# A minibinder at the loop and helices of a Sphingomonadaceae cupin

A loop glutamine is the landmark of this site on a cupin from Sphingomonadaceae. An acidic helical turn precedes it, and a nearby helix offers small hydrophobic side chains among charged ones.

Target sequence: MPEADSRDDSPMLRIFRGREAPDLNETQKMTLAGLTPIIESGVARWVGAGVGEGNVTKLLFALPTMSLTYAWFKSGFALPLHSHNADCLYYILAGSLKLGTEELGAGEGFFVGRDVPYTYKPGPEGVEVLEFRTVDSFDMKFQGKTEAYWNKVVAGMDAARPNWPDEAPPSGAPLN

Starting minibinder, 76 residues: MEKILRLKVGDEWVEVRVSEKRKKRLEENLKAGFLIFTSLDGKAYILKDVEKKGDEIIFYAFRVYESEEEAEEDSQ

The two are predicted to dock like this:
């Protein structure tokens, strides 16, 4: 499949600035998929437990063939088990996270393949992550299949949420 | 300038406030996503699906629970 010289439709040079980046959800680049009644109820409970207070997620840059997202999750934010229908490459700018048994900090990263379920737990200072994908649109498919799972997620949010009003990005230099 | 958008929530219709820019984007993209809307009575909803039936566009959503008691009541 030779795709000869498709550069005519691509930008030649583009600068982006974090302080000008839109909220990821406002862009509609990330869609919900795989909703079942249990997952729908769980997401409704999770969001009501403070999702908007515990994260900042911005689309820094996008072309049809690639995208870069910034995410700041505050300490203890309970991210439910989920997958994306795109390969995802993560780079930690500041703070830390626990991925399974691995603690990762600034300068470290990980790869999650298409449709592979994963989660991580932000560390005591929170975490700032860059997320690179070779697409500009992708889904988020939650995997929590029981009420008990979502009870644990909400409990985690409740435990962490009181600390969030005083938290700043661990880098000390947010996208401003 | 705020505009009104109608969401289908189960068997009911709910009116929510949106910016003119967001309403235009929704009607052009015809996509769901992690968008949260506030109804005129102050409740929050998440867009879950968009369907085009002929010339009509239907935005499907579900309600954000304000407490665990509310979630339990809804499960009855």
């Amino acid at each position: 499949m030779p795709e000869a010289d498709s550069r005519d439709d691509s930008p030649m040079l583009r600068i982006f600035r974090g302080r000008e980046a839109p909220d990821l959800n406002e862009t509609q680049k990330m869609t919900l998929a795989g909703l079942t009644p249990i997952i729908e109820s769980g997401v409704a409970r999770w969001v009501g437990a403070g999702v908007g207070e515990g994260n900042v997620t911005k689309l820094l840059f996008a072309l049809p063939t690639m995208s870069l997202t910034y995410a700041w999750f505050k300490s203890g934010f309970a991210l439910p088990l989920h997958s994306h229908n795109a390969d995802c490459l993560y780079y930690i700018l500041a703070g830390s996270l626990k991925l399974g048994t691995e603690e990762l900090g600034a300068g470290e990263g990980f790869f999650v393949g298409r449709d592979v379920p994963y989660t991580y737990k932000p560390g005591p200072e929170g975490v700032e992550v860059l997320e690179f994908r070779t697409v500009d649109s992708f889904d988020m498919k939650f995997q929590g299949k029981t009420e008990a799972y979502w009870n644990k997620v909400v409990a985690g949010m409740d435990a962490a949420r009181p600390n969030w009003p005083d938290e700043a990005p661990p880098s000390g230099a947010p996208l401003n | 300038m705020e505009k009104i958008l109608r969401l289908k929530v189960g068997d009911e219709w709910v009116e929510v406030r949106v910016s003119e820019k967001r309403k235009k984007r929704l009607e052009e993209n015809l996509k769901a996503g992690f968008l949260i809307f506030t109804s005129l009575d102050g409740k929050a909803y998440i867009l879950k699906d968009v369907e085009k039936k002929g010339d009509e566009i239907i935005f499907y959503a579900f309600r954000v629970y304000e407490s665990e008691e509310e979630a339990e009541e809804d499960s009855q």

The binder's Asn29 and Lys31 hydrogen-bond to that glutamine, Gln28, while its Arg22 and Arg25 pair with target Glu26. Binder Phe34 lies among hydrophobic residues, and binder Phe62 rests on the target helix bearing Glu40 and Arg45. All structures and binding effects here are computed, and only experiments could confirm them. Each mutant of the binder is compared with the parent sequence, the best design up to that point.

## Around the Gln28 loop and the Glu40 helix

Threonine in place of Ser67 is predicted to weaken binding greatly. This loop serine has no lasting contact with the target, and the mutant cannot be placed reliably, so the contacts offer no explanation.

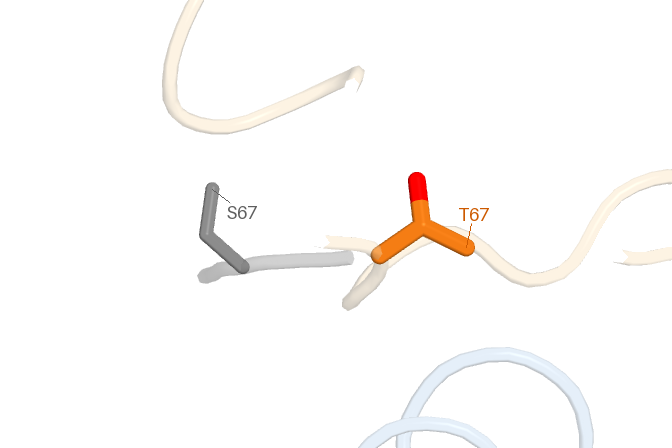
Threonine (orange) in place of Ser67 (gray), overlaid on the parent's pose, with no target residue (blue in other views) near enough to draw. Here and below, any dashes link polar atoms that lie close in one sampled model; a bond that most other predictions lack is treated as absent in the text.

With threonine in place of Lys31, proline in place of Ala32 and arginine in place of Phe62, the design is predicted to bind far worse. In the parent, the Lys31 backbone bonds to target Gln28, Ala32 grazes the same loop, and Phe62 covers target Glu40, Val43 and Ala44. The mutant's position is uncertain. A charge on that largely nonpolar patch may be costly, though its effect is not isolated.

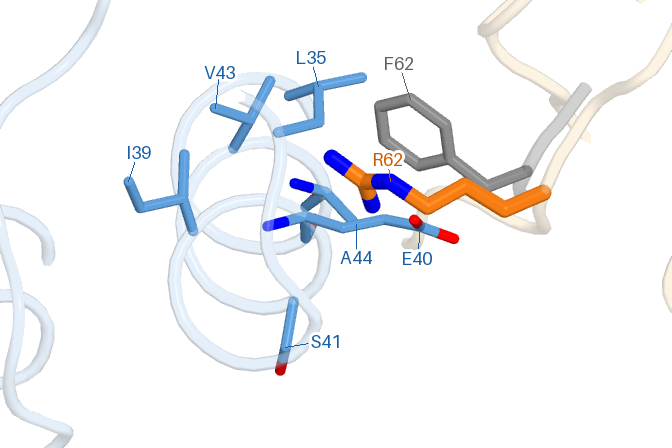
Arginine in place of Phe62, overlaid on the parent's pose beside target Glu40, Val43 and Ala44.

Asparagine in place of Lys31, methionine in place of Leu35 and leucine in place of Ala71 are together predicted to weaken binding sharply. Binder Lys31 and Leu35 normally meet target Gln28, the leucine also reaching Glu26, while Ala71 sits against target Arg45. Longer side chains at 35 and 71 might fit poorly, but there is no dependable complex to inspect.

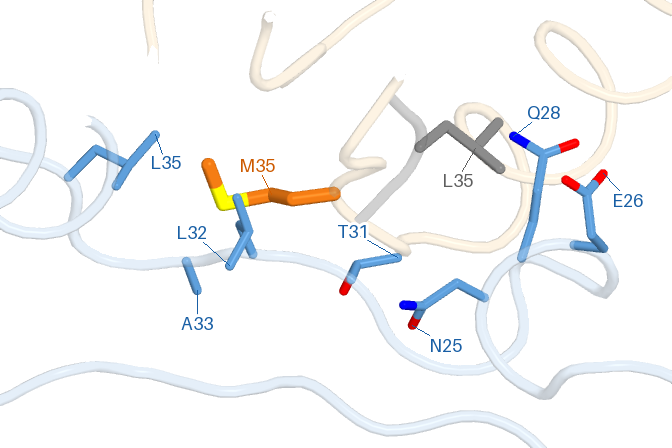
Methionine in place of binder Leu35, superimposed on the parent near target Glu26 and Gln28.

Tyrosine in place of Phe59 gives a mutant predicted to bind much worse. This strand residue has no steady partner on the target, and the mutant has no clear binding mode. Why one added hydroxyl matters is unexplained.

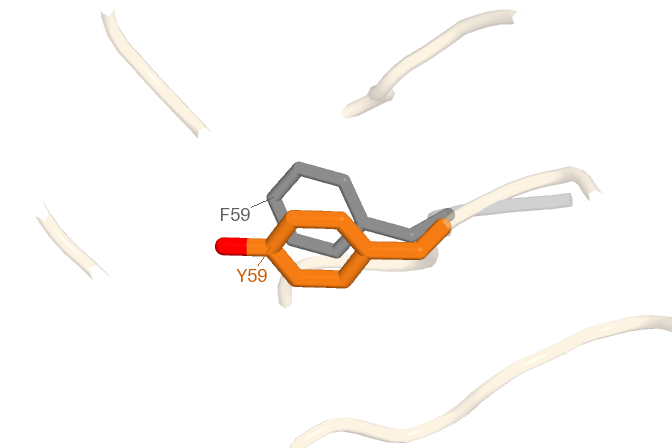
Tyrosine in place of Phe59 on the parent's pose, with no target residue within drawing range.

Combining isoleucine in place of Leu26, glutamine in place of Lys48 and leucine in place of Phe62 is predicted to weaken binding severely. Leu26 only brushes target Gln28, whereas Lys48 forms a salt bridge with target Glu40, which Phe62 also touches. The new contacts are uncertain, but losing both the charge and the ring could loosen the hold on this helix.

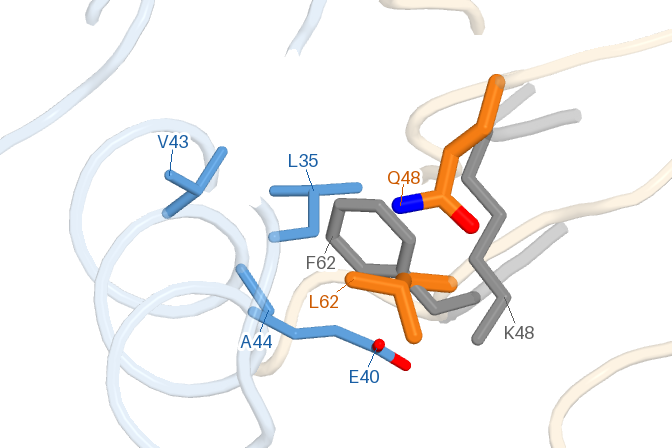
Leucine in place of Phe62 and glutamine in place of Lys48, overlaid on the parent near target Leu35, Glu40, Val43 and Ala44.

A mutant with proline in place of Ala32, serine in place of Ala44 and threonine in place of Ser67 is predicted to bind better. Pro32 rests against target Thr31, which alanine only skimmed, while binder positions 44 and 67 still lack steady contacts. Lys31 now leans on target Gln28, and Phe34 gains a backbone hydrogen bond to target Met30 while leaving Val43. Proline restricts the backbone and may help shape this loop. Yet Pro32 and Thr67 each appeared in a poorer mutant, so context seems to matter. All three mutations enter the parent sequence.

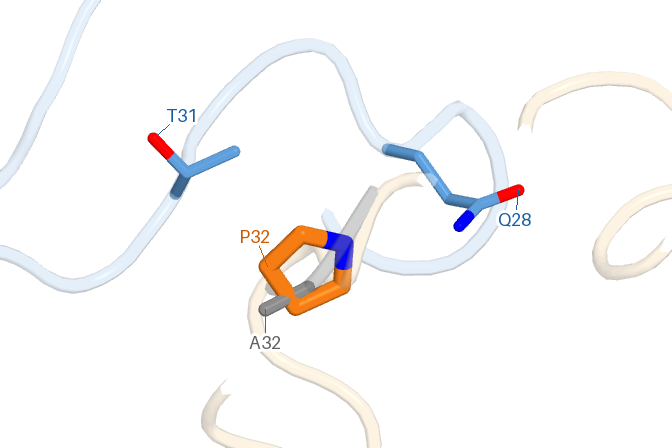
Proline in place of Ala32, beside target Gln28 and Thr31.

## The hydrophobic surface and its charged border

Valine in place of Phe34, methionine in place of Lys48 and glycine in place of Phe62 are predicted to weaken binding greatly. The parent's Phe34 touches target Asn25, Leu32, Trp46 and Val47. Removing both rings and the charge that pairs with target Glu40 plausibly leaves too little to hold, and no reliable placement emerges.

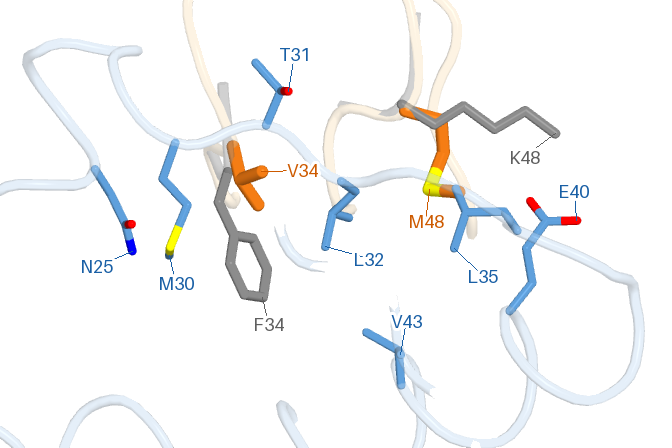
Valine in place of Phe34 and methionine in place of Lys48, on the parent's pose near target Met30, Leu32 and Glu40.

With glutamine in place of Lys31, phenylalanine in place of Tyr65 and serine in place of Glu68, the mutant is predicted to bind much worse. Gln31 keeps only its backbone bond to target Gln28. Phe65 preserves the contacts with target Ala44 and adds one with Arg45, but Ser68 loses both the salt bridge to target Arg45 and the contact with Val154. The losses at 31 and 68 are the likelier causes.

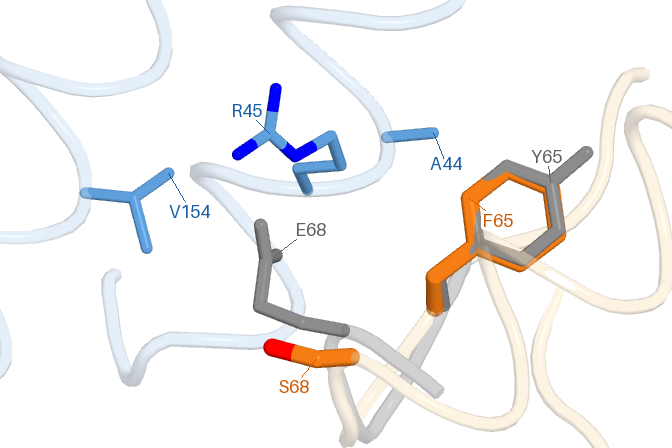
Phenylalanine in place of Tyr65 and serine in place of Glu68, with target Ala44, Arg45 and Val154.

Introducing glutamine in place of Arg25, isoleucine in place of Phe34 and aspartate in place of Glu66 is predicted to weaken binding sharply. Gln25 hydrogen-bonds to target Gln28 and the Glu26 backbone but cannot form arginine's salt bridge. Ile34 still touches target Asn25 and Leu32, yet loses Trp46, Val47 and the backbone bonds. Lys31 also stops leaning on target Gln28, while position 66 stays marginal to target Gly48. Lost charge and lost aromatic surface may both contribute.

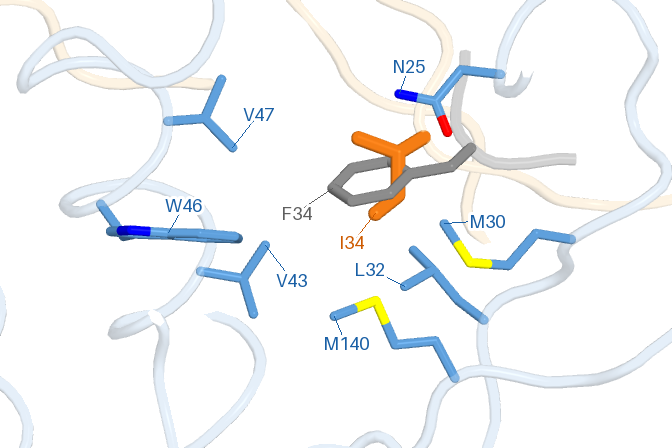
Isoleucine in place of Phe34, among target Asn25, Met30, Leu32, Trp46 and Val47.

The mutant carrying leucine in place of both Ile46 and Glu68, with phenylalanine in place of Ala71, is predicted to bind far worse. In the parent, Ile46 meets target Val47, and the other two meet target Arg45. Removing that arginine's acidic partner while adding bulk beside it could be responsible, though the new arrangement is unresolved.

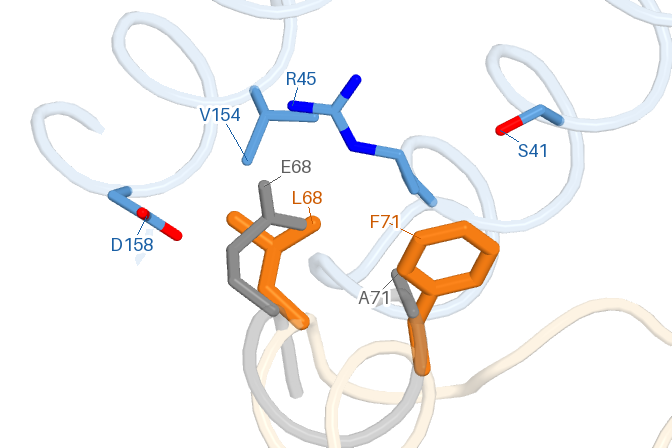
Leucine in place of Glu68 and phenylalanine in place of Ala71, overlaid on the parent near target Arg45 and Val154.

Methionine in place of Phe62, on its own, is predicted to weaken binding greatly. It reaches target Glu40 and Val43 but no longer Ala44, and Phe34 loses its backbone bond to target Met30. A broad, rigid ring seems to suit this helix face better than a flexible hydrophobic chain.

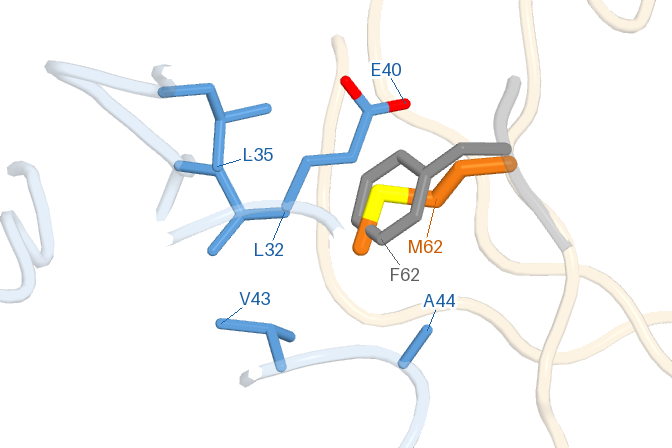
Methionine in place of Phe62, facing target Glu40, Val43 and Ala44.

Lysine in place of Arg63 is predicted to strengthen binding. Either side chain only grazes target Ala44, but nearby Tyr65 gains contact with target Arg45, so the benefit may be indirect. Lys63 joins the parent sequence.

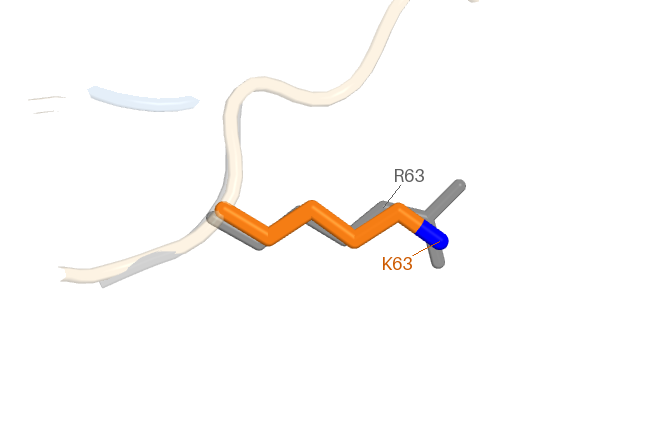
Lysine in place of Arg63, with no target residue close enough to show.

## The stretch from Asn25 to Leu32

With threonine in place of Val18, glutamate in place of Lys21 and threonine in place of Leu26, the design is predicted to bind better. Thr26 hydrogen-bonds to target Gln28, which leucine scarcely reached, while positions 18 and 21 remain without steady contacts. The backbone bonds from Lys31 to target Gln28 and from Phe34 to target Asn25 disappear, as does binder Leu35's contact with Asn25. A small polar partner for the glutamine is a plausible, though not isolated, source of the gain. All three mutations are carried forward.

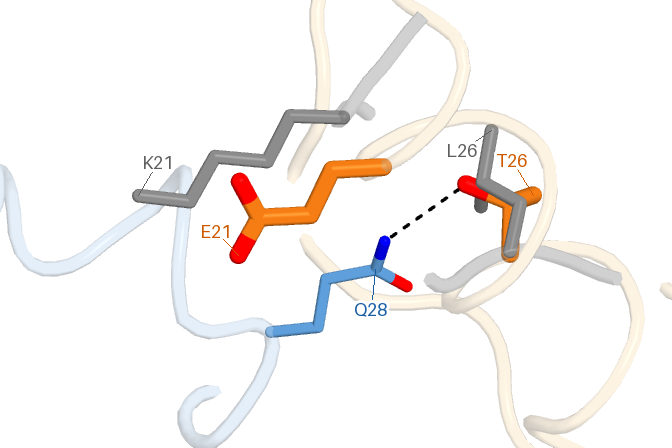
Threonine in place of Leu26 and glutamate in place of Lys21, with target Gln28.

Methionine in place of Phe34 is predicted to weaken binding severely. In this parent, the ring lies against target Leu32 and the backbone bonds to Met30. Methionine keeps Leu32 and adds target Val43, but that backbone bond goes, along with the bond from Asn29 to target Gln28. The ring may help hold the binder loop in position for hydrogen bonding.

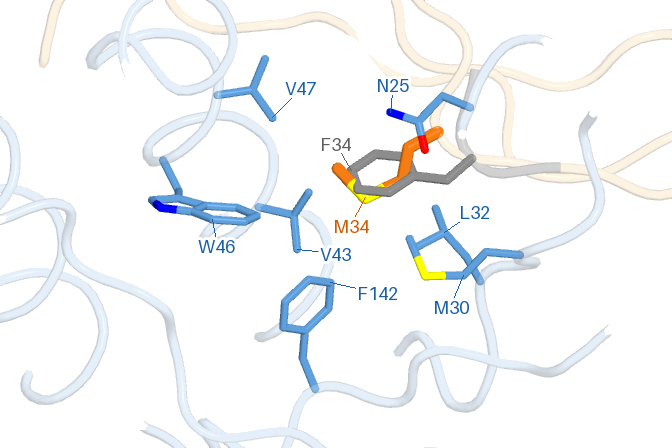
Methionine in place of Phe34, near target Met30, Leu32 and Val43.

Tyrosine in place of Asn29 yields a mutant predicted to bind worse. The hydrogen bond to target Gln28 gives way to simple packing, although Phe34 regains its backbone bond to target Asn25. The compact amide appears the better match for the glutamine.

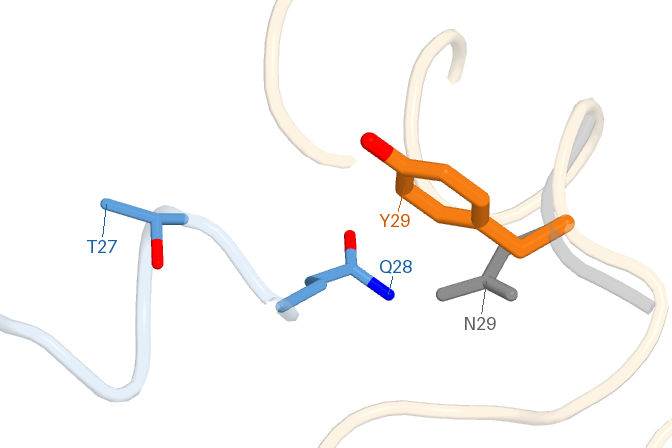
Tyrosine in place of Asn29, next to target Thr27 and Gln28.

Glutamine in place of Arg22, alanine in place of Phe34 and histidine in place of Phe62 are predicted to weaken binding greatly. They remove a charge paired with target Glu26, strip the ring from target Leu32 and offer a more polar ring to the Glu40 helix. Any of these could matter, and the mutant cannot be positioned with confidence.

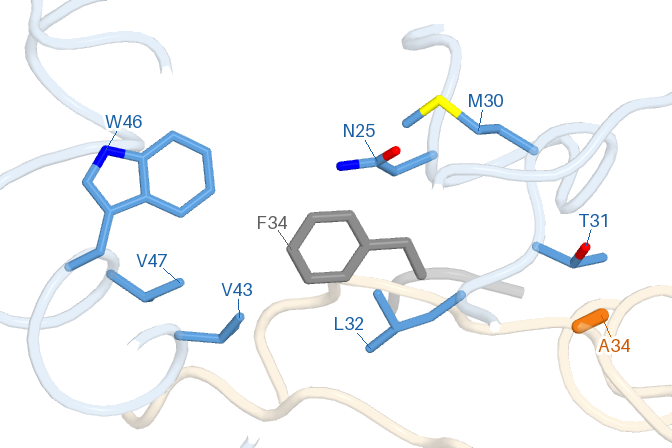
Alanine in place of Phe34, superimposed on the parent near target Asn25, Met30 and Leu32.

## The whole interface

The best design overall carries Thr18, Glu21, Thr26, Pro32, Ser44, Lys63 and Thr67. It is predicted to bind far better than the start, with a confidently modelled interface.

Final sequence: MEKILRLKVGDEWVEVRTSEERKKRTEENLKPGFLIFTSLDGKSYILKDVEKKGDEIIFYAFKVYETEEEAEEDSQ

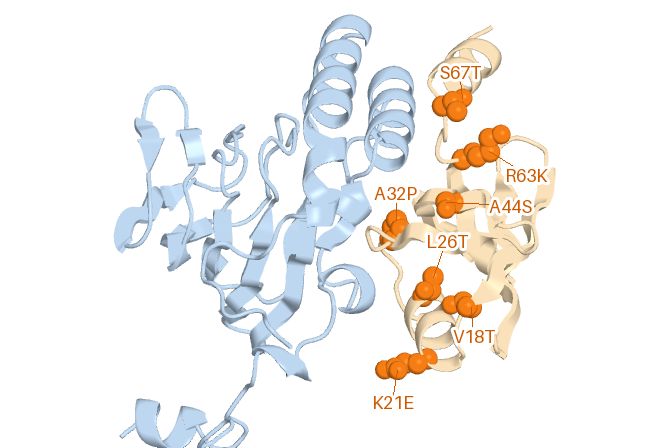
The final complex, with the target pale blue, the binder pale orange and side chains changed from the start as orange spheres.

The predictions favor phenylalanine at binder positions 34 and 62, one against target Leu32 and the other across target Glu40, Val43 and Ala44. Every mutant replacing either fares much worse, including methionine alone at each position. Around target Gln28 they favor small hydrogen-bonding side chains: Asn29 and, less certainly, Thr26, with Pro32 against target Thr31.

The favored design also matches the target's charges, with binder Arg22 facing Glu26, Lys48 facing Glu40 and Glu68 facing Arg45, although these pairs are altered only alongside other mutations. On these predictions, a binder should avoid neutralizing those partners, putting a bulky ring at position 29, or trading either phenylalanine for something smaller, more flexible or more polar.